# Computed substitution effects in a nanobody against a DUF4224 domain-containing protein

## The target and its site

The target is a DUF4224 domain-containing protein from Betaproteobacteria; the sequence shown may be one domain of it. The binder is a nanobody (VHH). Structures and effects alike are computed, not measured: each effect reflects how a structure prediction model rates the modelled interface. Numbering runs sequentially along each chain.

Target sequence: MSSIRINKEELIELTGKQQTSAQVKWFKQHLNINIACDAKGPILNHAIYSELLKKQYGLIPEAPNAVKRPQVILRN

Starting binder, the first baseline: QVQLVESGGGLVQAGGSLRLSCAASGYTSSILMMGWFRQAPGKEREGVAAMDLVLGITLYADSVKGRFTISRDKGKNTVYLQMDSLKPEDTATYYCAASSTPDLGSDDAQWGQGTQVTVSS

A model of the two together, with the target as the first chain:
């Protein structure tokens, strides 16, 4: 399930930040995206995070992505 | 400070395999990304494979996908690069890198001293 949402505990471990606003700032600073939030915090799944890392490194994610290319690039 | 110790390089015939290891020690609790770069003589350093240590997401260069596998030891800050179906063009010095940010190629990333991989035809 490569589309599984990254949960609250994973977001804390990944960003080192406990508060939603700090996590949003972290994503802007390090991945240059304005990440959307809902009541559970930043909305991010594994597939989208993999694509952000791919753009950072020019490398290809391992998981086979059959068809979709829904990745939306957010500006500063 | 983090220190990286690479091992596993060597000379191998085309079609053969090698397994590189990179063990991180020191102040390792902040490491987010680990991965491998390589540089052949006269060429720019290029990314080979990388792993996000929090989520386990793996990334590969097109030229190595399907042949190389990055993995980690869950109890340790050690990553491996299994290199199968090696080709002469894989000949390079392979460097391990680690970073506390998503940008493994940044100036803040820590690098090992490199290990030589030579693939003969």
């Amino acid at each position: 399930m490569s589309s599984i949402r990254i949960n609250k505990e994973e977001l804390i471990e990944l960003t080192g930040k406990q508060q939603t606003s700090a996590q949003v700032k972290w994503f802007k600073q390090h991945l240059n995206i304005n990440i959307a939030c809902d009541a559970k915090g930043p909305i991010l799944n594994h597939a989208i995070y993999s694509e952000l890392l791919k753009k950072q490194y020019g490398l290809i994610p391992e998981a086979p992505n059959a068809v979709k290319r829904p990745q939306v690039i957010l500006r500063n | 400070q983090v220190q990286l110790v690479e091992s596993g390089g060597g000379l191998v015939q085309a079609g053969g395999s090698l397994r590189l290891s990179c063990a991180a020690s020191g102040y390792t609790s902040s490491i987010l990304m680990m991965g491998w770069f390589r540089q052949a003589p006269g060429k720019e350093r290029e990314g080979v494979a990388a792993m996000d240590l929090v989520l386990g997401i793996t990334l590969y260069a097109d030229s190595v996908k399907g042949r190389f596998t990055i993995s980690r030891d869950k109890g340790k800050n050690t990553v491996y690069l299994q290199m199968d179906s090696l080709k002469p063009e894989d000949t390079a010095t392979y460097y391990c890198a680690a970073s506390s940010t998503p940008d493994l190629g940044s100036d803040d990333a820590q690098w090992g001293q490199g290990t030589q991989v030579t693939v003969s035809s």

The site is mostly helical. Target residues Leu14, Trp26, Leu31 and Leu53 offer nonpolar surface, Tyr49 and Tyr57 add aromatic rings with hydroxyl groups, and Glu10, Glu13, His30, His46, Lys54 and Gln56 supply polar or charged surroundings. In the starting model, binder CDR2 covers the stretch from Ile6 to Tyr57, CDR1 reaches Trp26 and Leu53, and CDR3 lies near Trp26, His30, Leu31 and Tyr57.

## CDR2 on the helices, CDR3 beside His30 and Tyr57

The Asp52Thr + Thr58Leu variant changes two CDR2 positions. Predicted binding is greatly reduced, and the baseline stands. Binder Asp52 hydrogen-bonds to target Tyr49 and also contacts Leu53, whereas Thr58 has no steady partner. The variant's pose is too uncertain to read; losing the acidic group at 52 may contribute, but the pair leaves this unresolved.

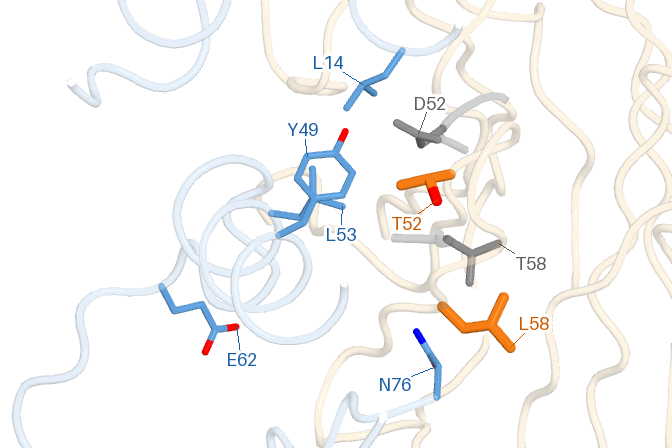
Close-up of Asp52Thr + Thr58Leu, with the old side chains gray, the new ones orange, and target residues including Leu14, Tyr49 and Leu53 blue. Dashes in these pictures mark polar contacts in a single prediction; only those that persist from model to model count as bonds in the text.

Also in CDR2, Val54Leu + Ile57Phe enlarges two nonpolar side chains. It is predicted to be strongly damaging and is not adopted. In the baseline, Val54 rests against target Glu13 and Leu14, and Ile57 against Tyr49, Ser50 and Leu53. No reliable pose shows what replaces these contacts; the added bulk may be hard to accommodate.

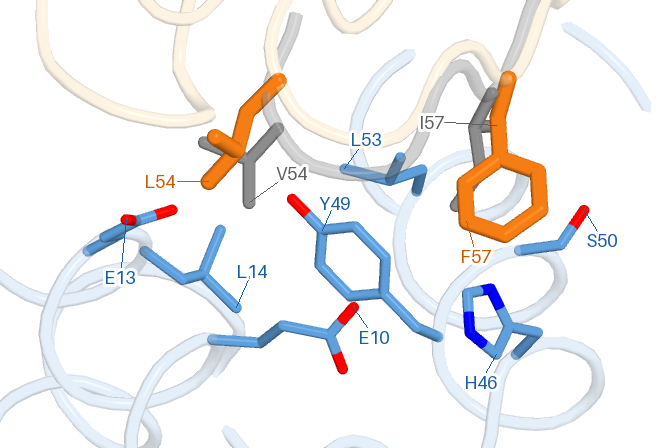
Close-up of Val54Leu + Ile57Phe near target residues Glu13, Leu14, Tyr49 and Leu53.

In CDR3, the Thr101Val variant swaps a hydroxyl for a methyl group. Predicted binding is unchanged, so the baseline keeps Thr101. Either side chain contacts target His30, although the pose shifts. Contact here apparently does not depend on the hydroxyl.

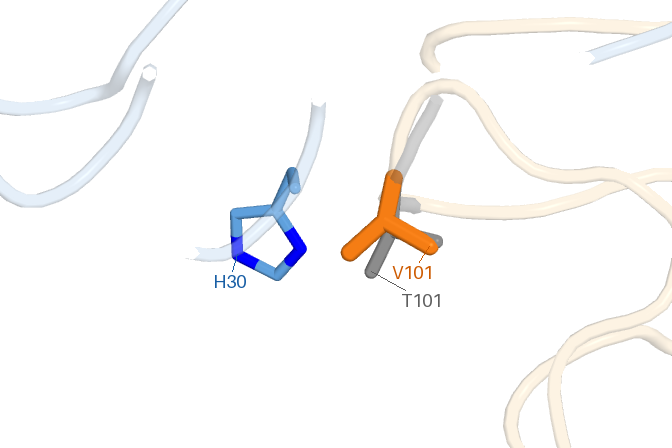
Close-up of Thr101Val beside target His30, with the old binder laid onto the new pose.

Further along CDR3, Leu104Pro replaces one nonpolar residue with a more compact one. Predicted binding is improved, and this variant becomes the baseline. Leu104 contacts target Tyr57; Pro104 contacts both Gln56 and Tyr57. As the pose shifts, binder Ile57 exchanges Ser50 for His46, and binder Leu59 exchanges Tyr57 for Ser50. The smaller side chain may suit this edge better.

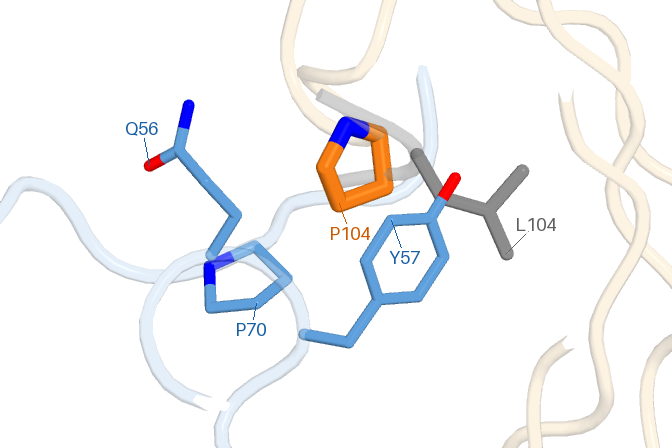
Close-up of Leu104Pro near target Gln56, Tyr57 and Pro70, with the old binder laid onto the new pose.

## The centre of CDR2 and the CDR3 loop

The Val54His + Leu55Ile variant alters neighbouring CDR2 residues. It is expected to be a much weaker binder, and the baseline is kept. His54 retains target Glu13 but loses Leu14, while residue 55 gives up Ile6 and gains Leu14 and His46. Polar histidine may suit nonpolar Leu14 poorly, though the pair alone cannot assign the loss.

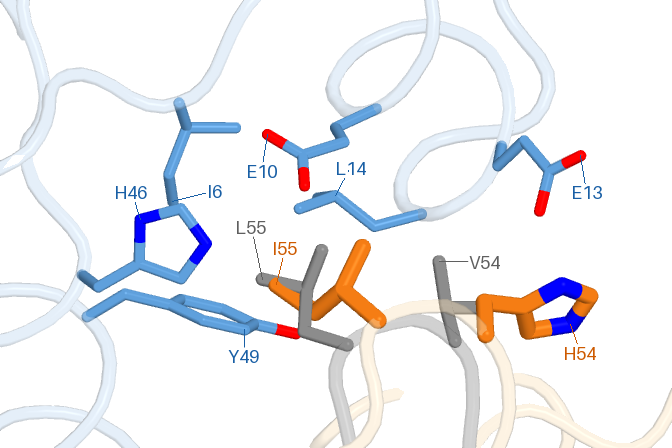
Close-up of Val54His + Leu55Ile near target residues Ile6, Glu10, Glu13 and Leu14.

Two CDR3 prolines change in Pro102Ile + Pro104Ala. Predicted affinity decreases sharply, and neither substitution is carried forward. Baseline Pro102 sits against target Trp26, His30 and Leu31, and Pro104 against Gln56 and Tyr57. The variant yields no dependable pose, so its contacts cannot explain the result or separate the two changes.

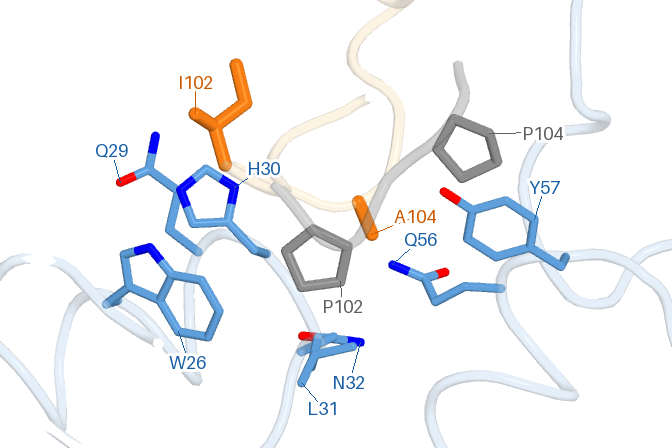
Close-up of Pro102Ile + Pro104Ala near target residues Trp26, His30, Leu31 and Tyr57, with the variant laid onto the earlier pose.

Leu55Ile, tested alone, moves a branch within an aliphatic CDR2 side chain. It is predicted to impair binding, and the baseline retains Leu55. The new residue loses target Ile6 but keeps Glu10 and Tyr49 and adds Leu14 and His46. This contact tally does not account for the decline. The loss is smaller than with Val54His present, which suggests that histidine adds harm.

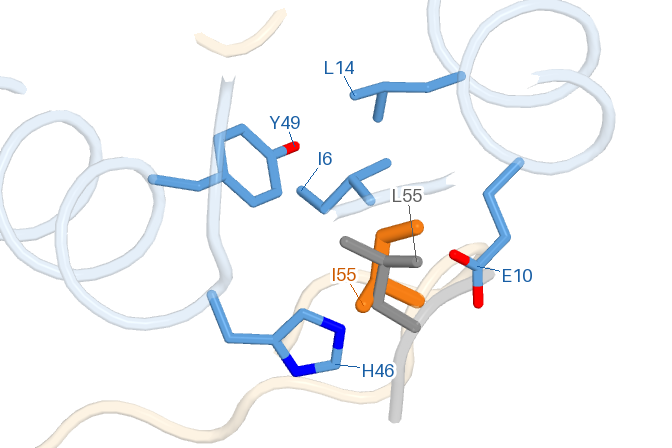
Close-up of Leu55Ile near target residues Ile6, Glu10, Leu14, His46 and Tyr49.

The Asp52Glu + Pro104Leu variant spans CDR2 and CDR3. It is predicted to be tolerated, with no clear change, and the baseline remains as it was. Glu52 preserves the hydrogen bond to target Tyr49 and adds contact with Leu53; Leu104 keeps Tyr57 but loses Gln56. The pose shifts and binder Ile57 and Leu59 rearrange. Retaining the acid at 52 may help preserve binding.

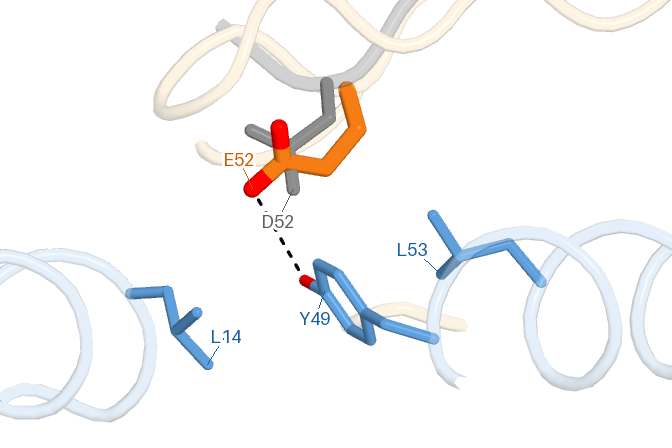
Close-up of Asp52Glu near target residues Leu14, Tyr49 and Leu53.

Leu55Ile + Thr101Val combines a CDR2 and a CDR3 substitution. Predicted affinity increases, and both changes enter the baseline. Ile55 now contacts target Ile6, Glu10, Leu14, His46 and Tyr49, Val101 stays on His30, and the backbone of binder Pro102 gains a hydrogen bond to Gln56. The broader nonpolar contact at 55 may help, but the gain belongs to the pair.

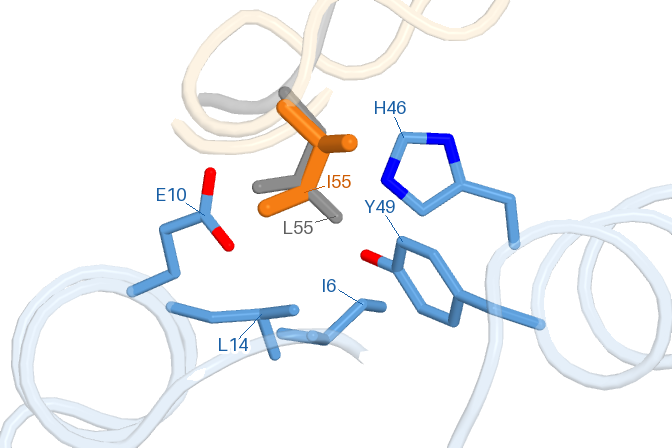
Close-up of Leu55Ile near target residues Ile6, Glu10, Leu14, His46 and Tyr49.

## Around Leu14, Trp26 and Gln56

The Val54Pro + Asp107Ile variant changes CDR2 and a CDR3 residue without a steady target contact. Predicted binding is reduced, and the baseline stays. Pro54 still meets target Glu13 and Leu14, and Ile107 finds no partner. In the shifted pose, binder Thr58 gains hydrogen bonds to Glu62, but Leu59 loses Ser50. The contacts do not clearly explain the decline.

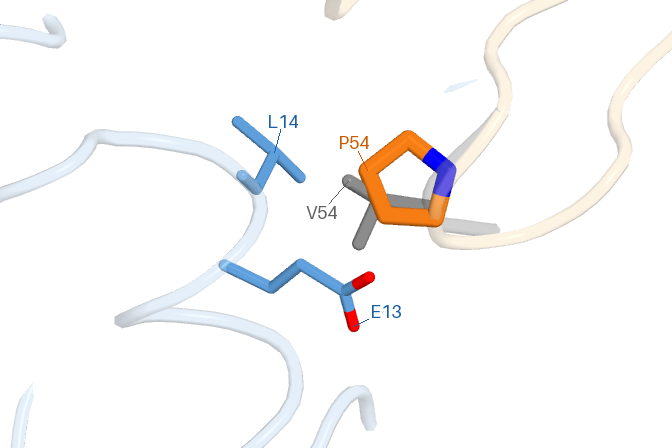
Close-up of Val54Pro near target Glu13 and Leu14, with the old binder laid onto the new pose.

In CDR1, Leu32Trp introduces a large aromatic side chain. This is expected to be a much weaker binder and is set aside. Leu32 contacts target Leu14 and Trp26; Trp32 keeps both and adds Tyr49, Leu53 and Tyr57. Meanwhile, binder Ile55 loses His46. More contacts do not mean better predicted binding here, perhaps because the larger ring system disturbs its surroundings.

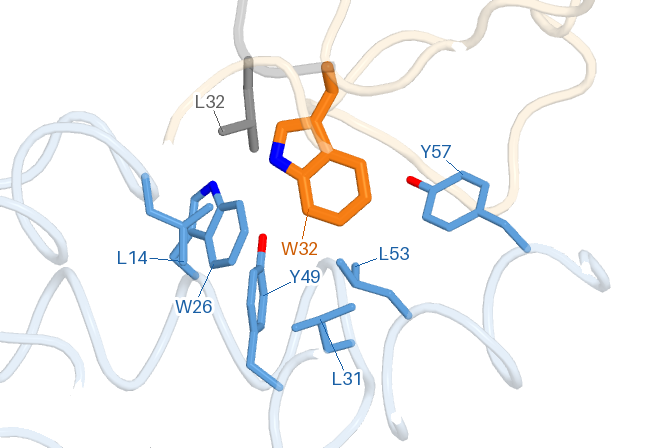
Close-up of Leu32Trp near target residues Leu14, Trp26, Tyr49, Leu53 and Tyr57.

Pro102Ser puts a small polar residue in CDR3. The effect is predicted to be severely damaging, leaving the baseline in place. Pro102's firm contacts with target Trp26, His30 and Leu31 give way to faint ones with His30, Leu31, Gln56 and Tyr57, and its backbone hydrogen bond to Gln56 disappears. Serine probably offers too little nonpolar surface.

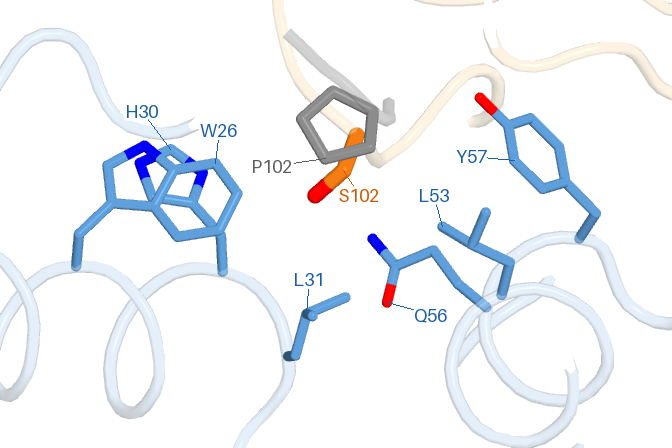
Close-up of Pro102Ser near target residues Trp26, His30, Leu31, Gln56 and Tyr57.

At CDR2 position 55, Ile55Val shortens the side chain by one carbon. Predicted binding is unchanged, and the baseline keeps Ile55. Val55 holds target His46 and Tyr49 but loses Ile6, Glu10 and Leu14. The shared branched, nonpolar character may be sufficient despite the narrower reach.

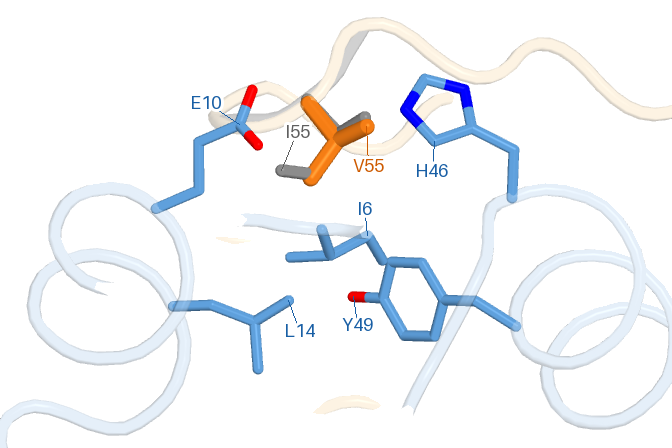
Close-up of Ile55Val near target residues Ile6, Glu10, Leu14, His46 and Tyr49.

The Asp103His variant replaces an acidic CDR3 residue with an aromatic one. Predicted affinity falls heavily, so Asp103 is retained. Asp103 makes only light contact with target Gln56 and Tyr57, while His103 settles against His30 and Gln56. The neighbouring Pro102 backbone loses its hydrogen bond to Gln56, a loss the bulkier side chain may cause.

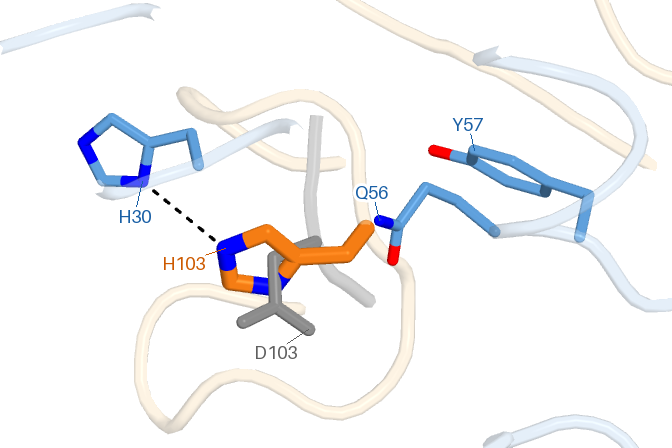
Close-up of Asp103His near target residues His30, Gln56 and Tyr57.

## The CDR2 arm and the CDR3 face

Asp52Glu + Leu59Pro modifies both ends of the CDR2 contact stretch. The pair is predicted to be advantageous and becomes the baseline. Glu52 maintains the hydrogen bond to target Tyr49 and adds Leu53. Pro59 keeps Lys54 and Leu59 of the target but gives up Ser50 and Leu53, while binder Ile57 gains Leu53 and framework Ala61 gains Leu59. Glutamate's longer acidic side chain may contribute, but the two effects are not separated.

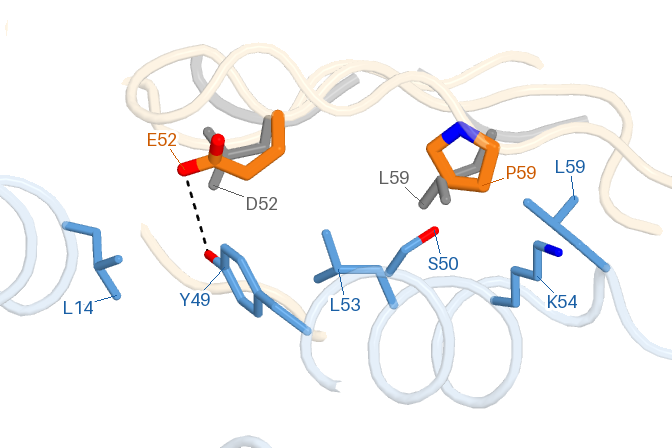
Close-up of Asp52Glu + Leu59Pro near target residues Tyr49, Ser50, Leu53, Lys54 and Leu59.

Pro102Glu brings a negative charge to CDR3. Predicted binding is greatly reduced, and the baseline does not change. Glu102 has no steady target contact, replacing Pro102's position against Trp26, His30 and Leu31. The pose shifts, and binder Glu52 loses its hydrogen bond to Tyr49. A charged group is probably ill suited to this largely nonpolar surface.

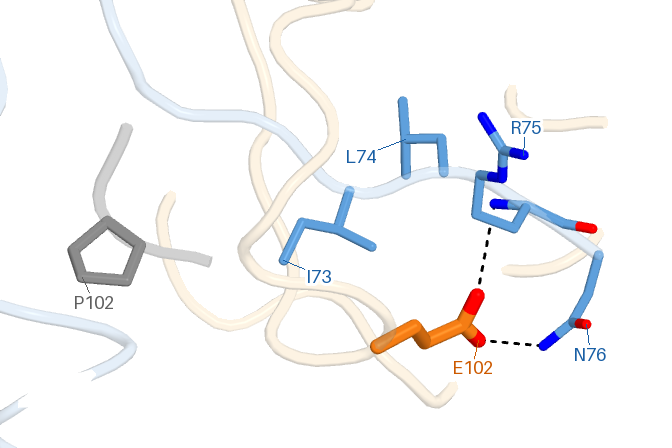
Close-up of Pro102Glu near target residues Ile73, Leu74, Arg75 and Asn76, with the old binder laid onto the new pose.

The Val54Asp + Val101Pro variant joins a CDR2 change to a CDR3 change. It is predicted to impair binding severely and is not carried forward. Asp54 only grazes target Glu13 and Leu14, whereas Pro101 remains on His30. Binder Glu52 also loses its hydrogen bond to Tyr49. Placing aspartate near like-charged Glu13 is plausibly unfavourable, though the pair shares the result.

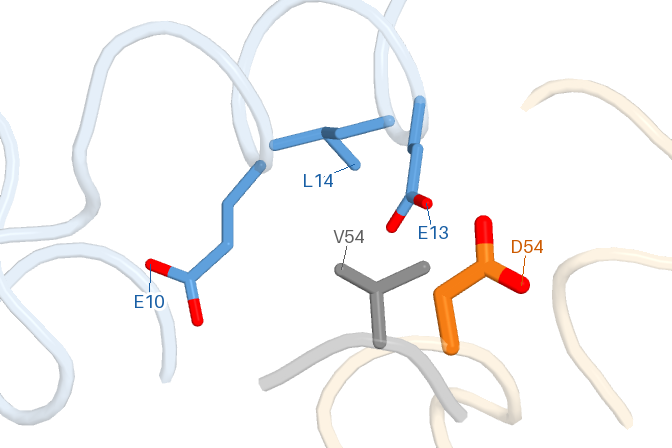
Close-up of Val54Asp near target residues Glu10, Glu13 and Leu14.

Ile57Met + Pro104Leu pairs a CDR2 and a CDR3 substitution. A much weaker binder is expected, and the baseline persists. Met57 keeps target His46, Tyr49, Ser50 and Leu53, and Leu104 keeps Tyr57. The losses lie elsewhere: Glu52's hydrogen bond to Tyr49, Ile55's contact with Leu14, and the Pro102 backbone bond to Gln56. A new salt bridge from binder Asp62 to Lys54 does not compensate. The direct contacts at 57 and 104 leave the drop unexplained.

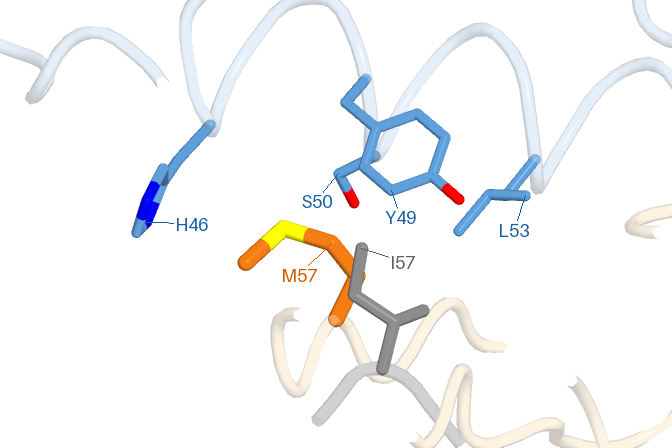
Close-up of Ile57Met near target residues His46, Tyr49, Ser50 and Leu53.

Within CDR3, Ser99Gly + Pro102Leu changes a lightly engaged residue and a central one. Predicted affinity decreases markedly, and the baseline is retained. Gly99 loses the faint touch on target Tyr57, and Leu102 only brushes Tyr57 instead of holding Trp26, His30 and Leu31. Binder Leu32 also loses Leu14 and Trp26. Leucine is nonpolar too, so polarity alone probably does not define what position 102 needs.

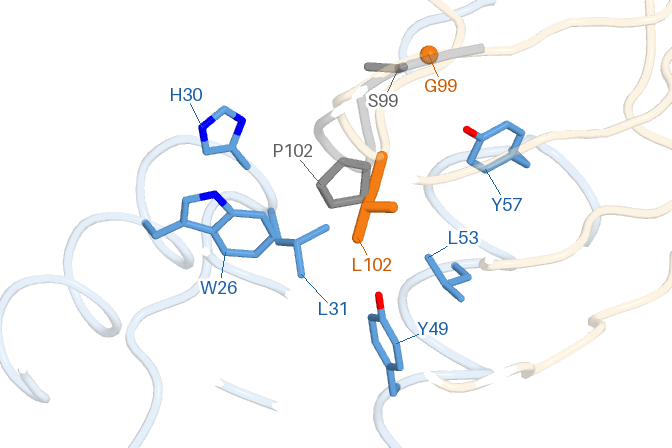
Close-up of Ser99Gly + Pro102Leu near target residues Trp26, His30, Leu31, Leu53 and Tyr57.

## The assembled interface

The overall best design is the baseline carrying Asp52Glu, Leu55Ile, Leu59Pro, Thr101Val and Leu104Pro. Its predicted binding is greatly improved over the starting nanobody, and its modelled interface is confident.

Final binder: QVQLVESGGGLVQAGGSLRLSCAASGYTSSILMMGWFRQAPGKEREGVAAMELVIGITPYADSVKGRFTISRDKGKNTVYLQMDSLKPEDTATYYCAASSVPDPGSDDAQWGQGTQVTVSS

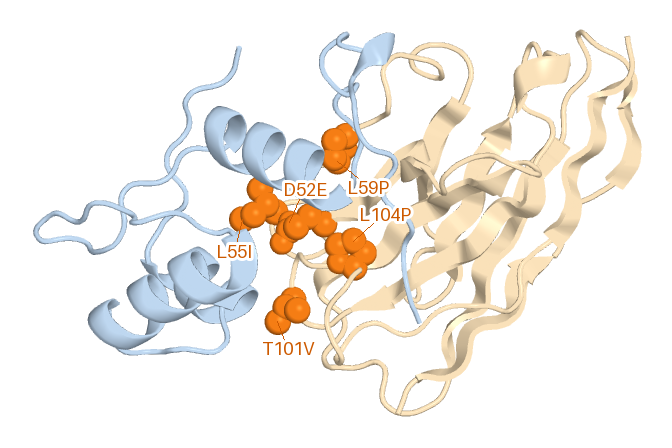
The whole final complex, with the target pale blue, the binder pale orange, and the side chains that differ from the start shown as orange spheres.

## What this target wants from a binder

The predictions favor a nonpolar binder surface with one well-placed acid. Pro102 is the clearest requirement: serine and glutamate each cause a large predicted loss alone, and isoleucine and leucine do so within pairs. It covers target Trp26, His30 and Leu31. Leu32 suits neighbouring Leu14 and Trp26, where tryptophan is disfavored despite wider contact.

In CDR2, an acid at 52 should engage Tyr49; glutamate appears in unchanged and improved pairs, threonine in a failing one. Val54 faces Glu13 and Leu14, and every replacement tried there belongs to a losing pair, so compact and nonpolar is the cautious choice. Position 55 wants an aliphatic side chain, but the effect of leucine versus isoleucine depends on context. Ile57 is best kept, although phenylalanine and methionine were tested only in pairs. Pro59 is supported only alongside Glu52.

In CDR3, position 101 accepts threonine or valine beside His30. Asp103 is worth preserving despite its light contact, since histidine is strongly disfavored. Pro104 improves on leucine in the starting context. Above all, avoid polar or charged replacements at 102 and excess bulk at 32, and do not judge a substitution by contact number alone.